Designing a binder for COX assembly mitochondrial protein

Picture a phenylalanine on a helix of the target, a broad, greasy ring offered to whatever docks there. What should a binder place against it, and what belongs around it? The target is COX assembly mitochondrial protein from the coral Acropora, in a sequence that may be one domain of the whole. The binder is a small helical protein. Everything below, structures and outcomes alike, is computed: a model's score for the interface stands in for binding, and nothing has been measured.

Target sequence: MAAGKIDDLSEAERDAIISKLMNQEAKMICDPLVKAFLKCSQDRSFSLVWACRKEHRSMKDCIEGYHRRTDFNMWKQEYLRSINSKHAKPDYDLFKK

Starting binder: NLIEELRLILEELEKKDNDEIMAIVLIIRAIKILKALIKEAKSGGSSSEEEEIRELAEELMKYIRKYGDDPEVSEAAEELYALV

A model of the two together, with the target as the first chain:
Amino acid sequence: MAAGKIDDLSEAERDAIISKLMNQEAKMICDPLVKAFLKCSQDRSFSLVWACRKEHRSMKDCIEGYHRRTDFNMWKQEYLRSINSKHAKPDYDLFKK
Amino acid sequence: NLIEELRLILEELEKKDNDEIMAIVLIIRAIKILKALIKEAKSGGSSSEEEEIRELAEELMKYIRKYGDDPEVSEAAEELYALV
Repeated sequence: MAAGKIDDLSEAERDAIISKLMNQEAKMICDPLVKAFLKCSQDRSFSLVWACRKEHRSMKDCIEGYHRRTDFNMWKQEYLRSINSKHAKPDYDLFKK
Repeated sequence: NLIEELRLILEELEKKDNDEIMAIVLIIRAIKILKALIKEAKSGGSSSEEEEIRELAEELMKYIRKYGDDPEVSEAAEELYALV
């Protein structure tokens, strides 16, 4: 239920939801590279694997870079803090470095 | 040739080095190929091709279920089911 509170869930269910949100943020930060890969893959069949290999690698490197520099547990705590304090958007840049 | 392309896509999906975005792209392309194969079979195909198409469809269904939360996978799967 979309109206349900996150604290009504088990820890595993909560972590799964938060992990999806973190992945969505990574995709948004890397949006130009994601769009470049998707555009390259358009109207291709299996050939996309080779034809779009550079676009795929660039997108993958960007997304993996976000996950390497961003700790999941710190991301989770900032997200939970933001929804409890009614902030408009979490500032995940606070955890860089 | 479509059967071979579907088989190659499913082999690529089986590899553990695929990220979610690549997997979803491959699933959507596999669904598109399968839709074309179903349309060809309705206009007259051999029973051996129909059996291979069915086997490949069953394998593809595993990935559709795995990534079923993705709206594009879900939408493409609905279009596929409408042909059956």

That phenylalanine is the target's F46. In the starting model, the binder's first helix sets L8 and I9 against it, with E12 against V49 and E5 hydrogen-bonded to S45. The second helix brings E20 to K27 as a salt bridge, I21, M22, V25 and L26 to a nonpolar patch around F37 and L48, and R29 to the backbone of S41 and R44. In the loop between these helices, D19 hydrogen-bonds to H56. Each candidate below is compared with the baseline, the best design so far.

1. Be honest: is M22Y+A41L bad news for binding? Prediction: No, good news: binding rises plainly, and this candidate becomes the baseline. Both positions are on helix 2. M22 lies against the target's F37, L48 and H56; Y22 keeps F37 and H56 but gives up L48. L41, like A41 before it, has no steady target contact. Elsewhere, the binder's D17 gains a salt bridge with K60. A likely reason is that an aromatic ring suits the company of F37 and H56, but the two substitutions arrive together, so neither can claim the gain.

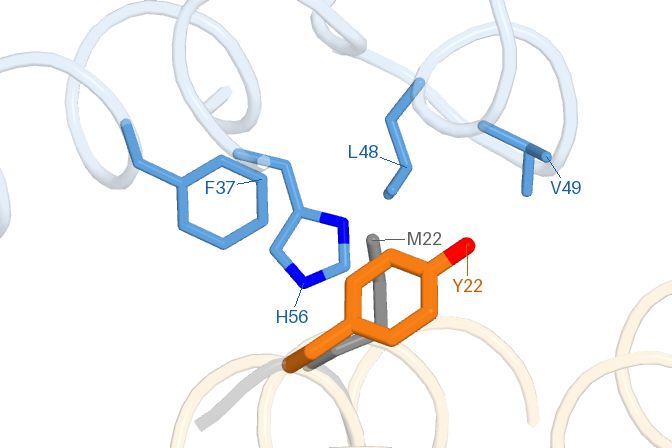
M22Y, with the old side chain in gray, the new one in orange and the target's F37, L48, V49 and H56 in blue. In every panel, a dashed line is a polar contact in that particular model; the discussion ignores those that don't recur across predictions.

2. Up, down or flat: how does I9L affect binding? Prediction: Flat. The baseline stays as it is. Residue 9 is on the binder's first helix, where isoleucine rests against the target's F46, and leucine does the same. The two side chains are equally nonpolar and equal in size, differing only in where they branch, which probably explains why the model sees little to choose between them.

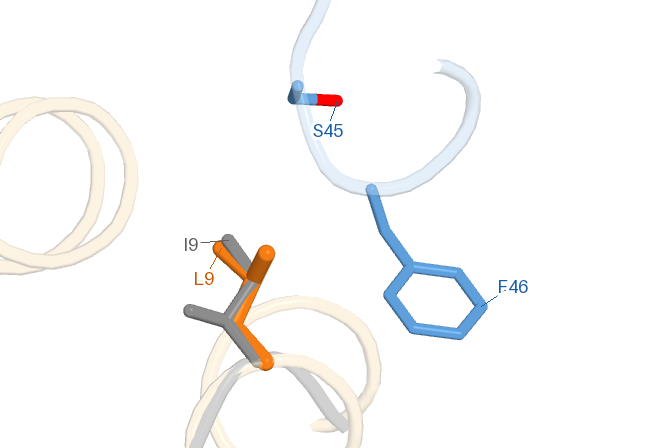
I9L beside the target's S45 and F46.

3. Should R29K be a priority when choosing which binders to make? Prediction: Yes, prioritize it; binding rises plainly, and K29 joins the baseline. On helix 2, the arginine side chain hydrogen-bonds to the backbone of the target's S41, Q42 and R44. Lysine keeps all of those bonds and also packs against R44 and L48. Nearby, Y22 picks up L48 while V25 lets it go. The inference is that lysine holds on to the positive charge and the hydrogen bonding while its nonpolar stem finds extra contact.

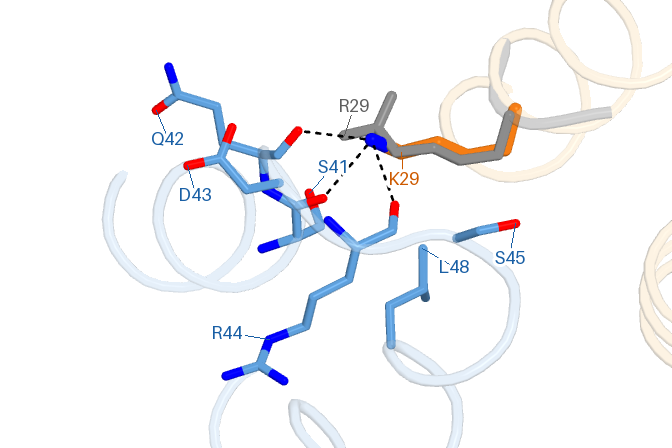
R29K near the target's S41, Q42, D43, R44, S45 and L48.

4. Is A76K bad news for binding? Prediction: No, it's neutral news, and the baseline is unchanged. Residue 76 sits on the binder's fourth helix, and neither the alanine nor the lysine has a steady contact with the target. A small nonpolar side chain becomes a long charged one, yet it does so away from the interface, which is probably why the predicted binding hardly notices.

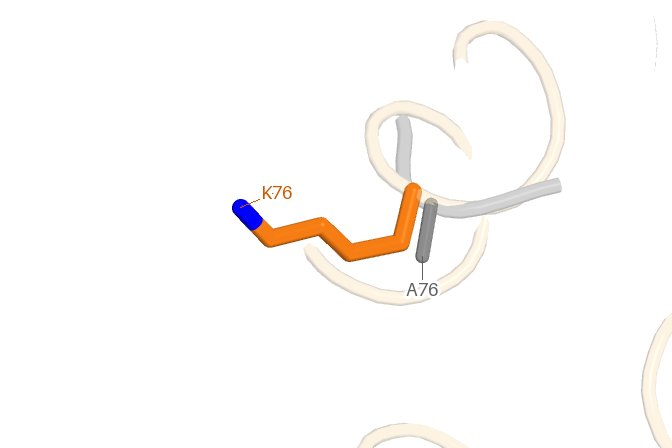
A76K, with no target residue close enough to be drawn.

5. Up, down or flat: what does Y22F do to binding? Prediction: Flat. The baseline keeps its tyrosine. By now Y22 packs against the target's F37, L48 and H56, and F22 touches the same residues. K29 also comes to rest on S45. Phenylalanine is tyrosine without the hydroxyl, so the inference is that the ring matters here and the hydroxyl adds little.

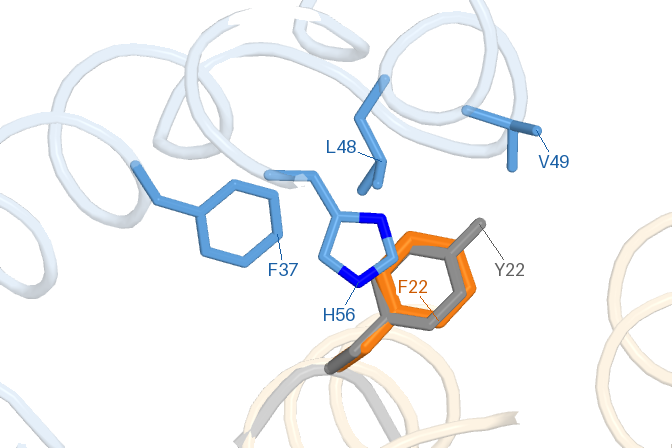
Y22F among the target's F37, L48, V49 and H56.

6. Does I9F+K16N deserve priority? Prediction: No particular reason; binding is about the same, and the baseline stands. On helix 1, F9 keeps the isoleucine's contact with the target's F46 and adds S45. In the loop, K16 has no steady contact, and N16 merely grazes H56. Other changes pull both ways: E5 gains a hydrogen bond to the backbone of F46, while D17 loses its backbone hydrogen bond to K60, I21 leaves F37 and Y22 leaves L48. Perhaps the gains and losses cancel; at least, the larger nonpolar side chain brings no visible advantage.

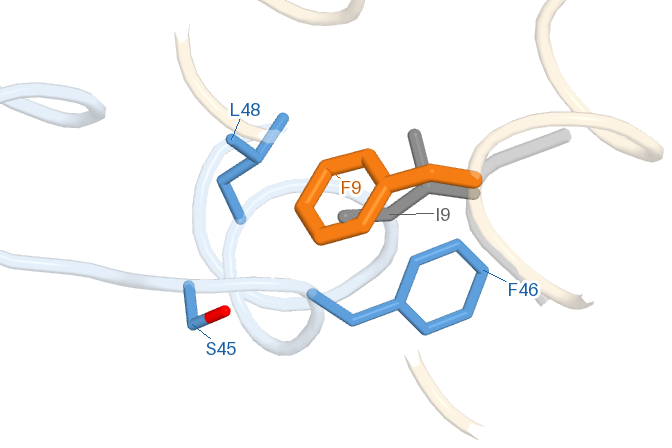
I9F facing the target's S45, F46 and L48.

7. Is E20K bad news for binding? Prediction: Yes, binding suffers, and the baseline keeps E20. This residue sits near the start of helix 2, where the glutamate forms a salt bridge with the target's K27. Lysine makes no steady contact, and the neighboring I21 loses F37. The natural inference is charge: a negative side chain attracts K27, and a positive one repels it.

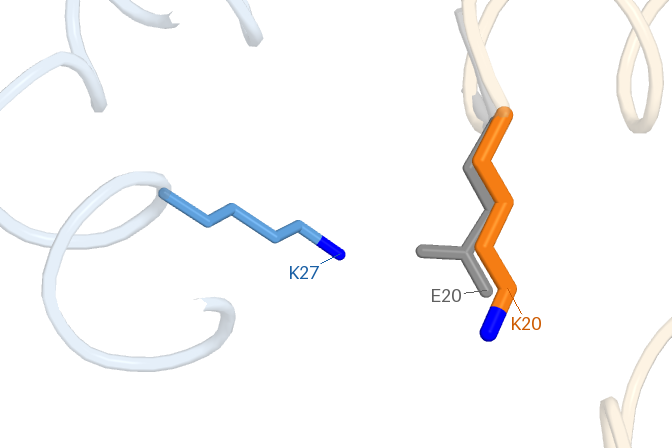
E20K opposite the target's K27.

8. Up, down or flat: how does E12D affect binding? Prediction: Down, and by a large margin, so E12 stays. On helix 1, glutamate packs against the target's V49, and aspartate is modelled against the same residue. The negative charge is kept too. What changes is length, since aspartate is one carbon shorter. That may matter, but the listed contacts do not explain so large a fall.

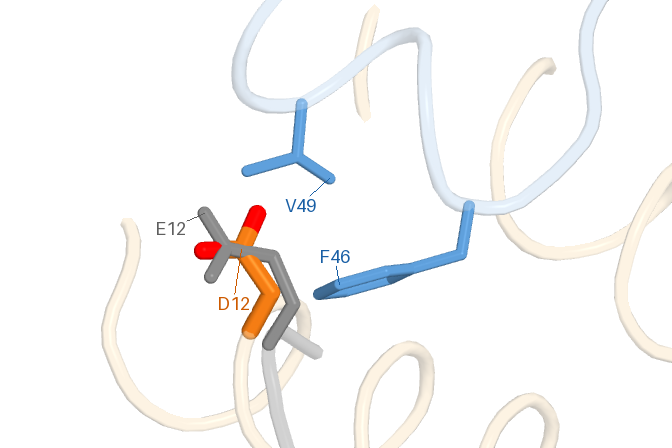
E12D beside the target's F46 and V49.

9. Should Y22F+A36V move up the list of binders to make? Prediction: No particular reason; binding is about the same, and the baseline holds. F22 again covers the target's F37, L48 and H56 just as tyrosine does, and K29 again reaches S45. Residue 36, farther along helix 2, has no steady target contact as alanine or as valine. Two nonpolar changes, one keeping its ring and the other away from the target, plausibly leave little to alter.

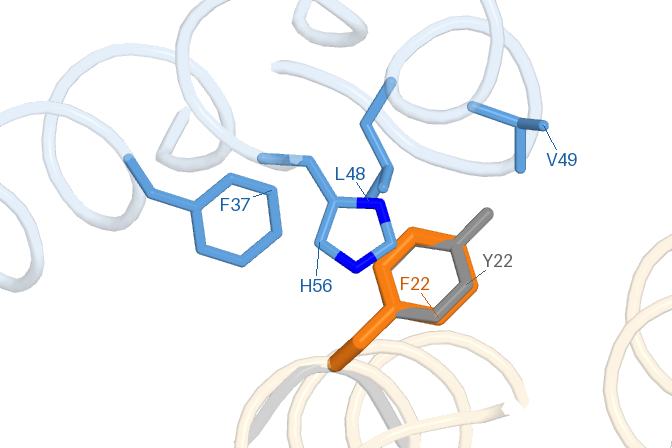
Y22F with the target's F37, L48, V49 and H56.

10. Is I9M+E12V bad news for binding? Prediction: No, it's neutral news, and the baseline remains. Both residues are on helix 1. M9 keeps the target's F46 and adds S45, while V12 trades the glutamate's contact with V49 for one with F46. The inference is that nonpolar side chains are at home beside this phenylalanine. The pair also shows that position 12 can lose its charge, at least in this company, without a predicted penalty.

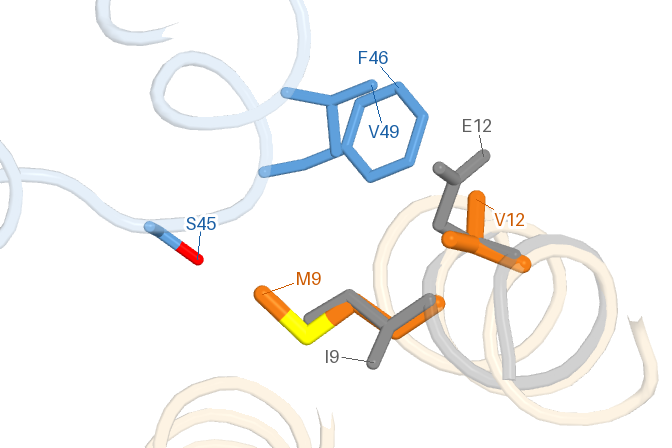
I9M+E12V near the target's S45, F46 and V49.

11. Up, down or flat: where does E12L+D17N send binding? Prediction: Down, a long way, and the baseline is kept. On helix 1, L12 moves from the target's V49 to F46, much as V12 does in the previous candidate. In the loop, D17 holds K60 through a salt bridge and a backbone hydrogen bond, and N17 has neither. L26 also loses L48. Losing a negative charge opposite K60 is a reasonable suspect, but the substitutions are not separated, so the blame stays shared.

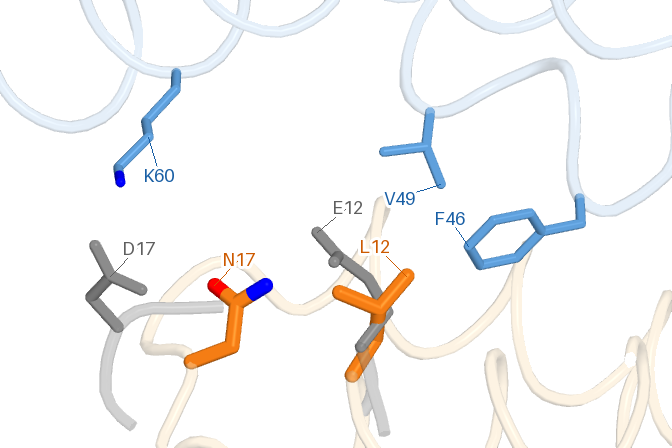
E12L+D17N with the target's F46, V49 and K60.

12. Should V25M+L26M be prioritized? Prediction: No, deprioritize it; binding falls, and the baseline stays. These neighbors sit midway along helix 2. V25 touches the target's F37, and M25 adds S41 and L48. M26 keeps L26's contact with L48. E5 and K29 even come to pack on S45. On paper the interface looks fuller, so the contacts do not explain the loss. The lesson is a caution: more contact is not always a better prediction.

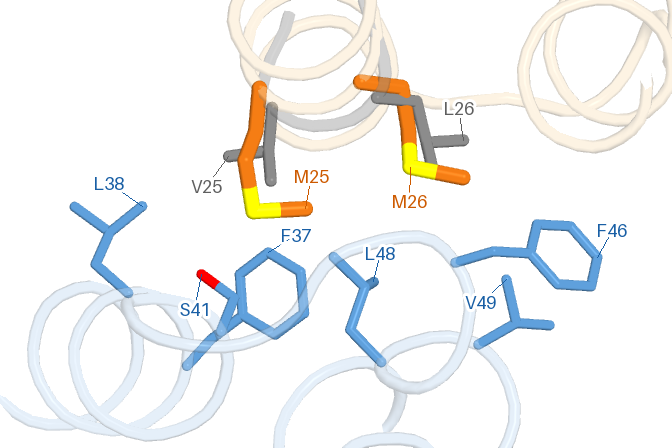
V25M+L26M around the target's F37, L38, S41, F46, L48 and V49.

13. Is E20R bad news for binding? Prediction: Yes, binding suffers, and E20 remains in the baseline. Arginine, like lysine at this position, makes no steady contact where glutamate has its salt bridge with the target's K27. I21 again loses F37. Arginine and lysine differ in shape but share a positive charge, which supports the inference that repulsion from K27 is the trouble.

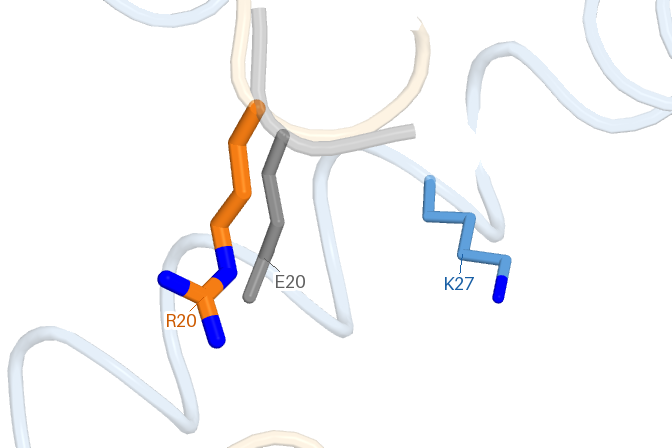
E20R opposite the target's K27.

14. Up, down or flat: how does L8R+E12I affect binding? Prediction: Down, and the baseline is unchanged. On helix 1, L8 packs against the target's F46, and R8 still does. I12 keeps V49 and adds F46. D17 loses its backbone hydrogen bond to K60. One plausible reason is that a charged arginine is a poorer partner than leucine for a nonpolar ring, though the candidate cannot show which substitution does the harm.

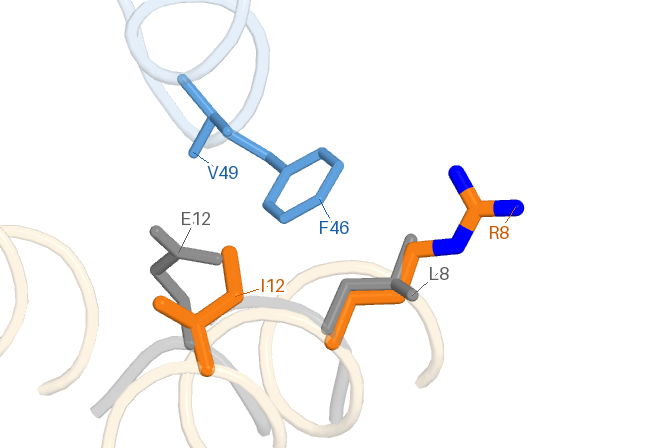
L8R+E12I by the target's F46 and V49.

15. Should E12V+Y22Q be prioritized? Prediction: No, deprioritize it; binding falls heavily, and the baseline stands. V12 rests on the target's V49, as E12 does. Q22 is modelled against F37, L48 and H56, the same residues as tyrosine. Elsewhere, D17 loses its backbone hydrogen bond to K60 and V25 loses F37. Glutamine is polar and has no ring, which may make it a poor substitute in this pocket, but the pairing leaves that unproven.

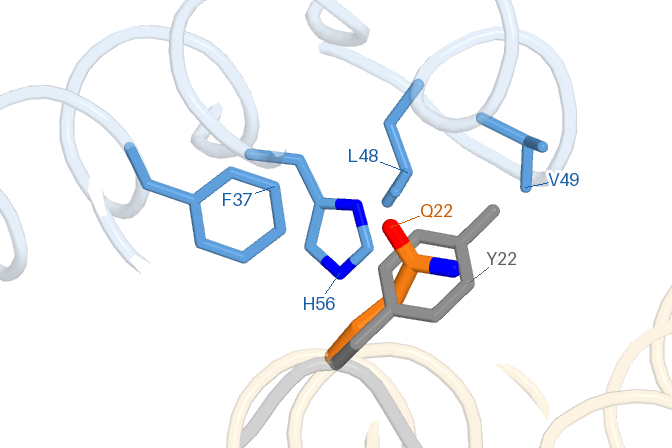
Y22Q among the target's F37, L48, V49 and H56.

16. Is D17F+D19N bad news for binding? Prediction: Yes, binding suffers badly, and the baseline keeps both aspartates. Both residues are in the loop before helix 2. F17 loses the salt bridge and the backbone hydrogen bond to the target's K60. N19 gives up D19's hydrogen bond to H56 and only brushes H56, M59 and K60. I21 also leaves F37, and Y22 leaves L48. The likely reason is the removal of negative charge beside a positive lysine, with the share of each substitution unknown.

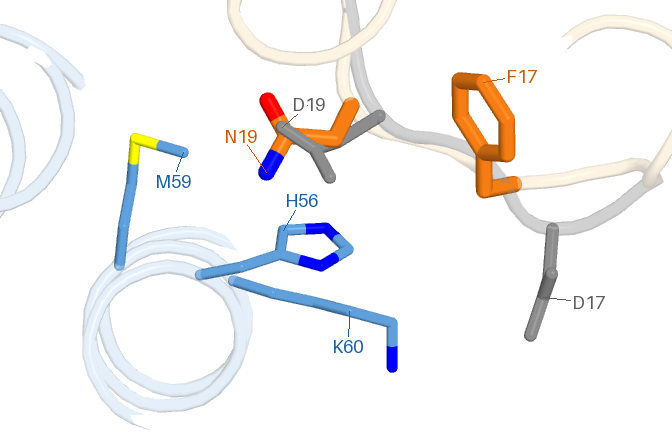
D17F+D19N near the target's H56, M59 and K60.

17. Up, down or flat: what does I21V+E40M do to binding? Prediction: Flat, so the baseline is untouched. On helix 2, I21 packs against the target's K27, V34, F37 and M59, while the smaller V21 keeps only K27 and M59. Residue 40 has no steady target contact before or after. Valine is still nonpolar, which may be enough here. Contact between residue 21 and F37 therefore seems dispensable, at least in this pairing.

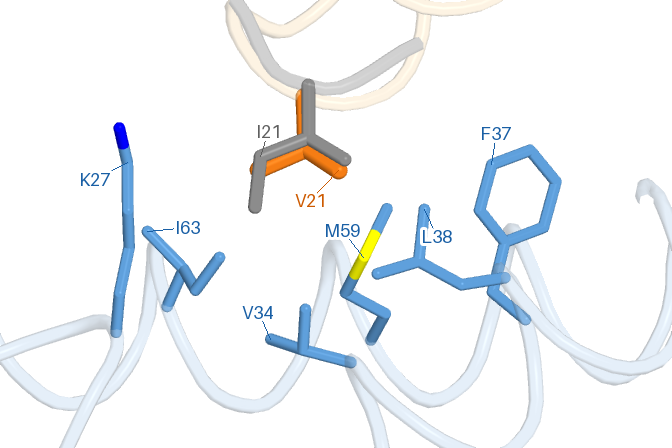
I21V with the target's K27, V34, F37, L38, M59 and I63.

18. Should Y22D be a priority? Prediction: No, deprioritize it; binding falls sharply, and Y22 stays. The tyrosine lies against the target's F37, L48 and H56. With aspartate, the model does not settle on a placement it trusts, so the new contacts cannot be read. The inference is that a small, charged side chain is a poor replacement for a ring in largely nonpolar surroundings.

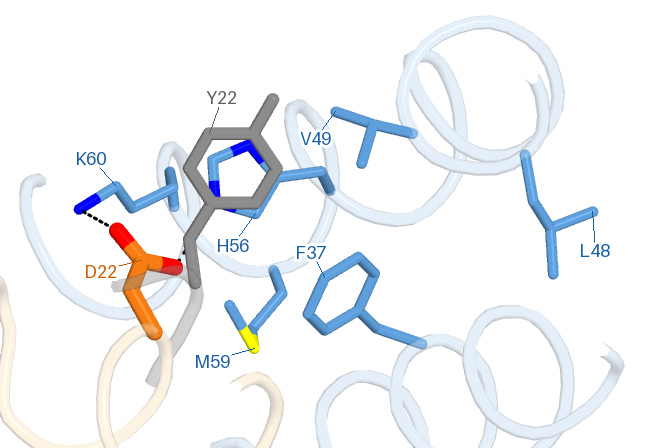
Y22D near the target's F37, L48, V49, H56, M59 and K60.

19. Is Y22H bad news for binding? Prediction: Yes, binding suffers, and the baseline is kept. H22 still packs against the target's F37 and H56 but loses L48, even as E5 gains a hydrogen bond to the backbone of F46. Histidine is aromatic, so a ring alone is not sufficient. Its ring is smaller and more polar than that of tyrosine or phenylalanine, which probably suits this spot less well.

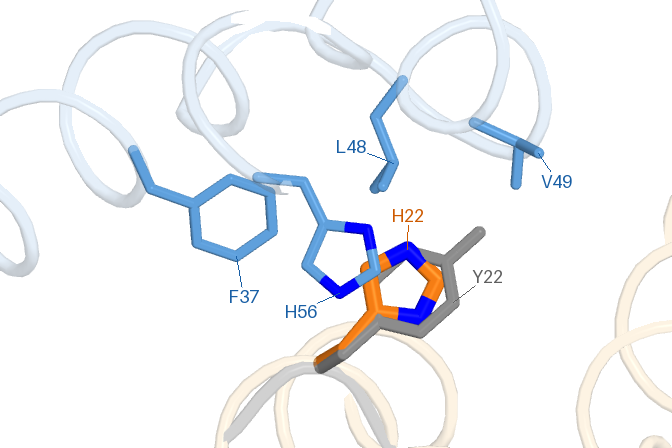
Y22H beside the target's F37, L48, V49 and H56.

The overall best is therefore the starting design carrying M22Y+A41L+R29K, and it is predicted to be far better than the start.

Final binder: NLIEELRLILEELEKKDNDEIYAIVLIIKAIKILKALIKELKSGGSSSEEEEIRELAEELMKYIRKYGDDPEVSEAAEELYALV

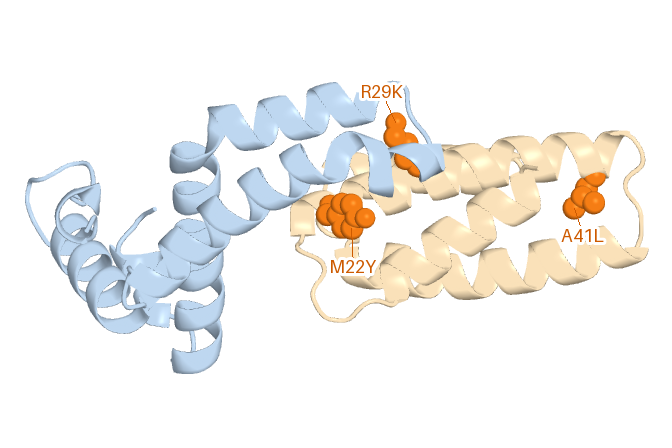
The whole final complex, with the target in pale blue, the binder in pale orange and the side chains that differ from the start as orange spheres.

What, then, does this target want from a binder? Around F46, the predictions favor nonpolar side chains. Position 9 accepts isoleucine or leucine equally, and phenylalanine or methionine also pass in paired candidates. Leucine at position 8 is the safer choice, since arginine appears only in a weaker pair.

Facing F37, L48 and H56, position 22 favors a large aromatic ring, tyrosine or phenylalanine. Histidine and aspartate are predicted to cost binding, and glutamine is doubtful because it was tried only with another change. Position 21 seems to need a nonpolar side chain but not a particular one. Positions 25 and 26 are best left as valine and leucine, since changing both to methionine is predicted to hurt for reasons the contacts do not reveal.

Charge matters at the edges. Position 20 should be negative to meet K27, and lysine or arginine there should be avoided. Aspartate at position 17, opposite K60, and at position 19, by H56, looks worth keeping, though neither was tested alone. Position 29 favors lysine, which bonds to the backbone of S41, Q42 and R44 while packing on R44 and L48.

Position 12 calls for humility. Glutamate is the safe choice and aspartate a costly one, yet valine passes alongside I9M. Finally, substitutions away from the target, such as A76K, change little in the predictions; the part played by A41L remains unknown. The predictions favor matching charge and polarity to each neighbor over simply adding contacts.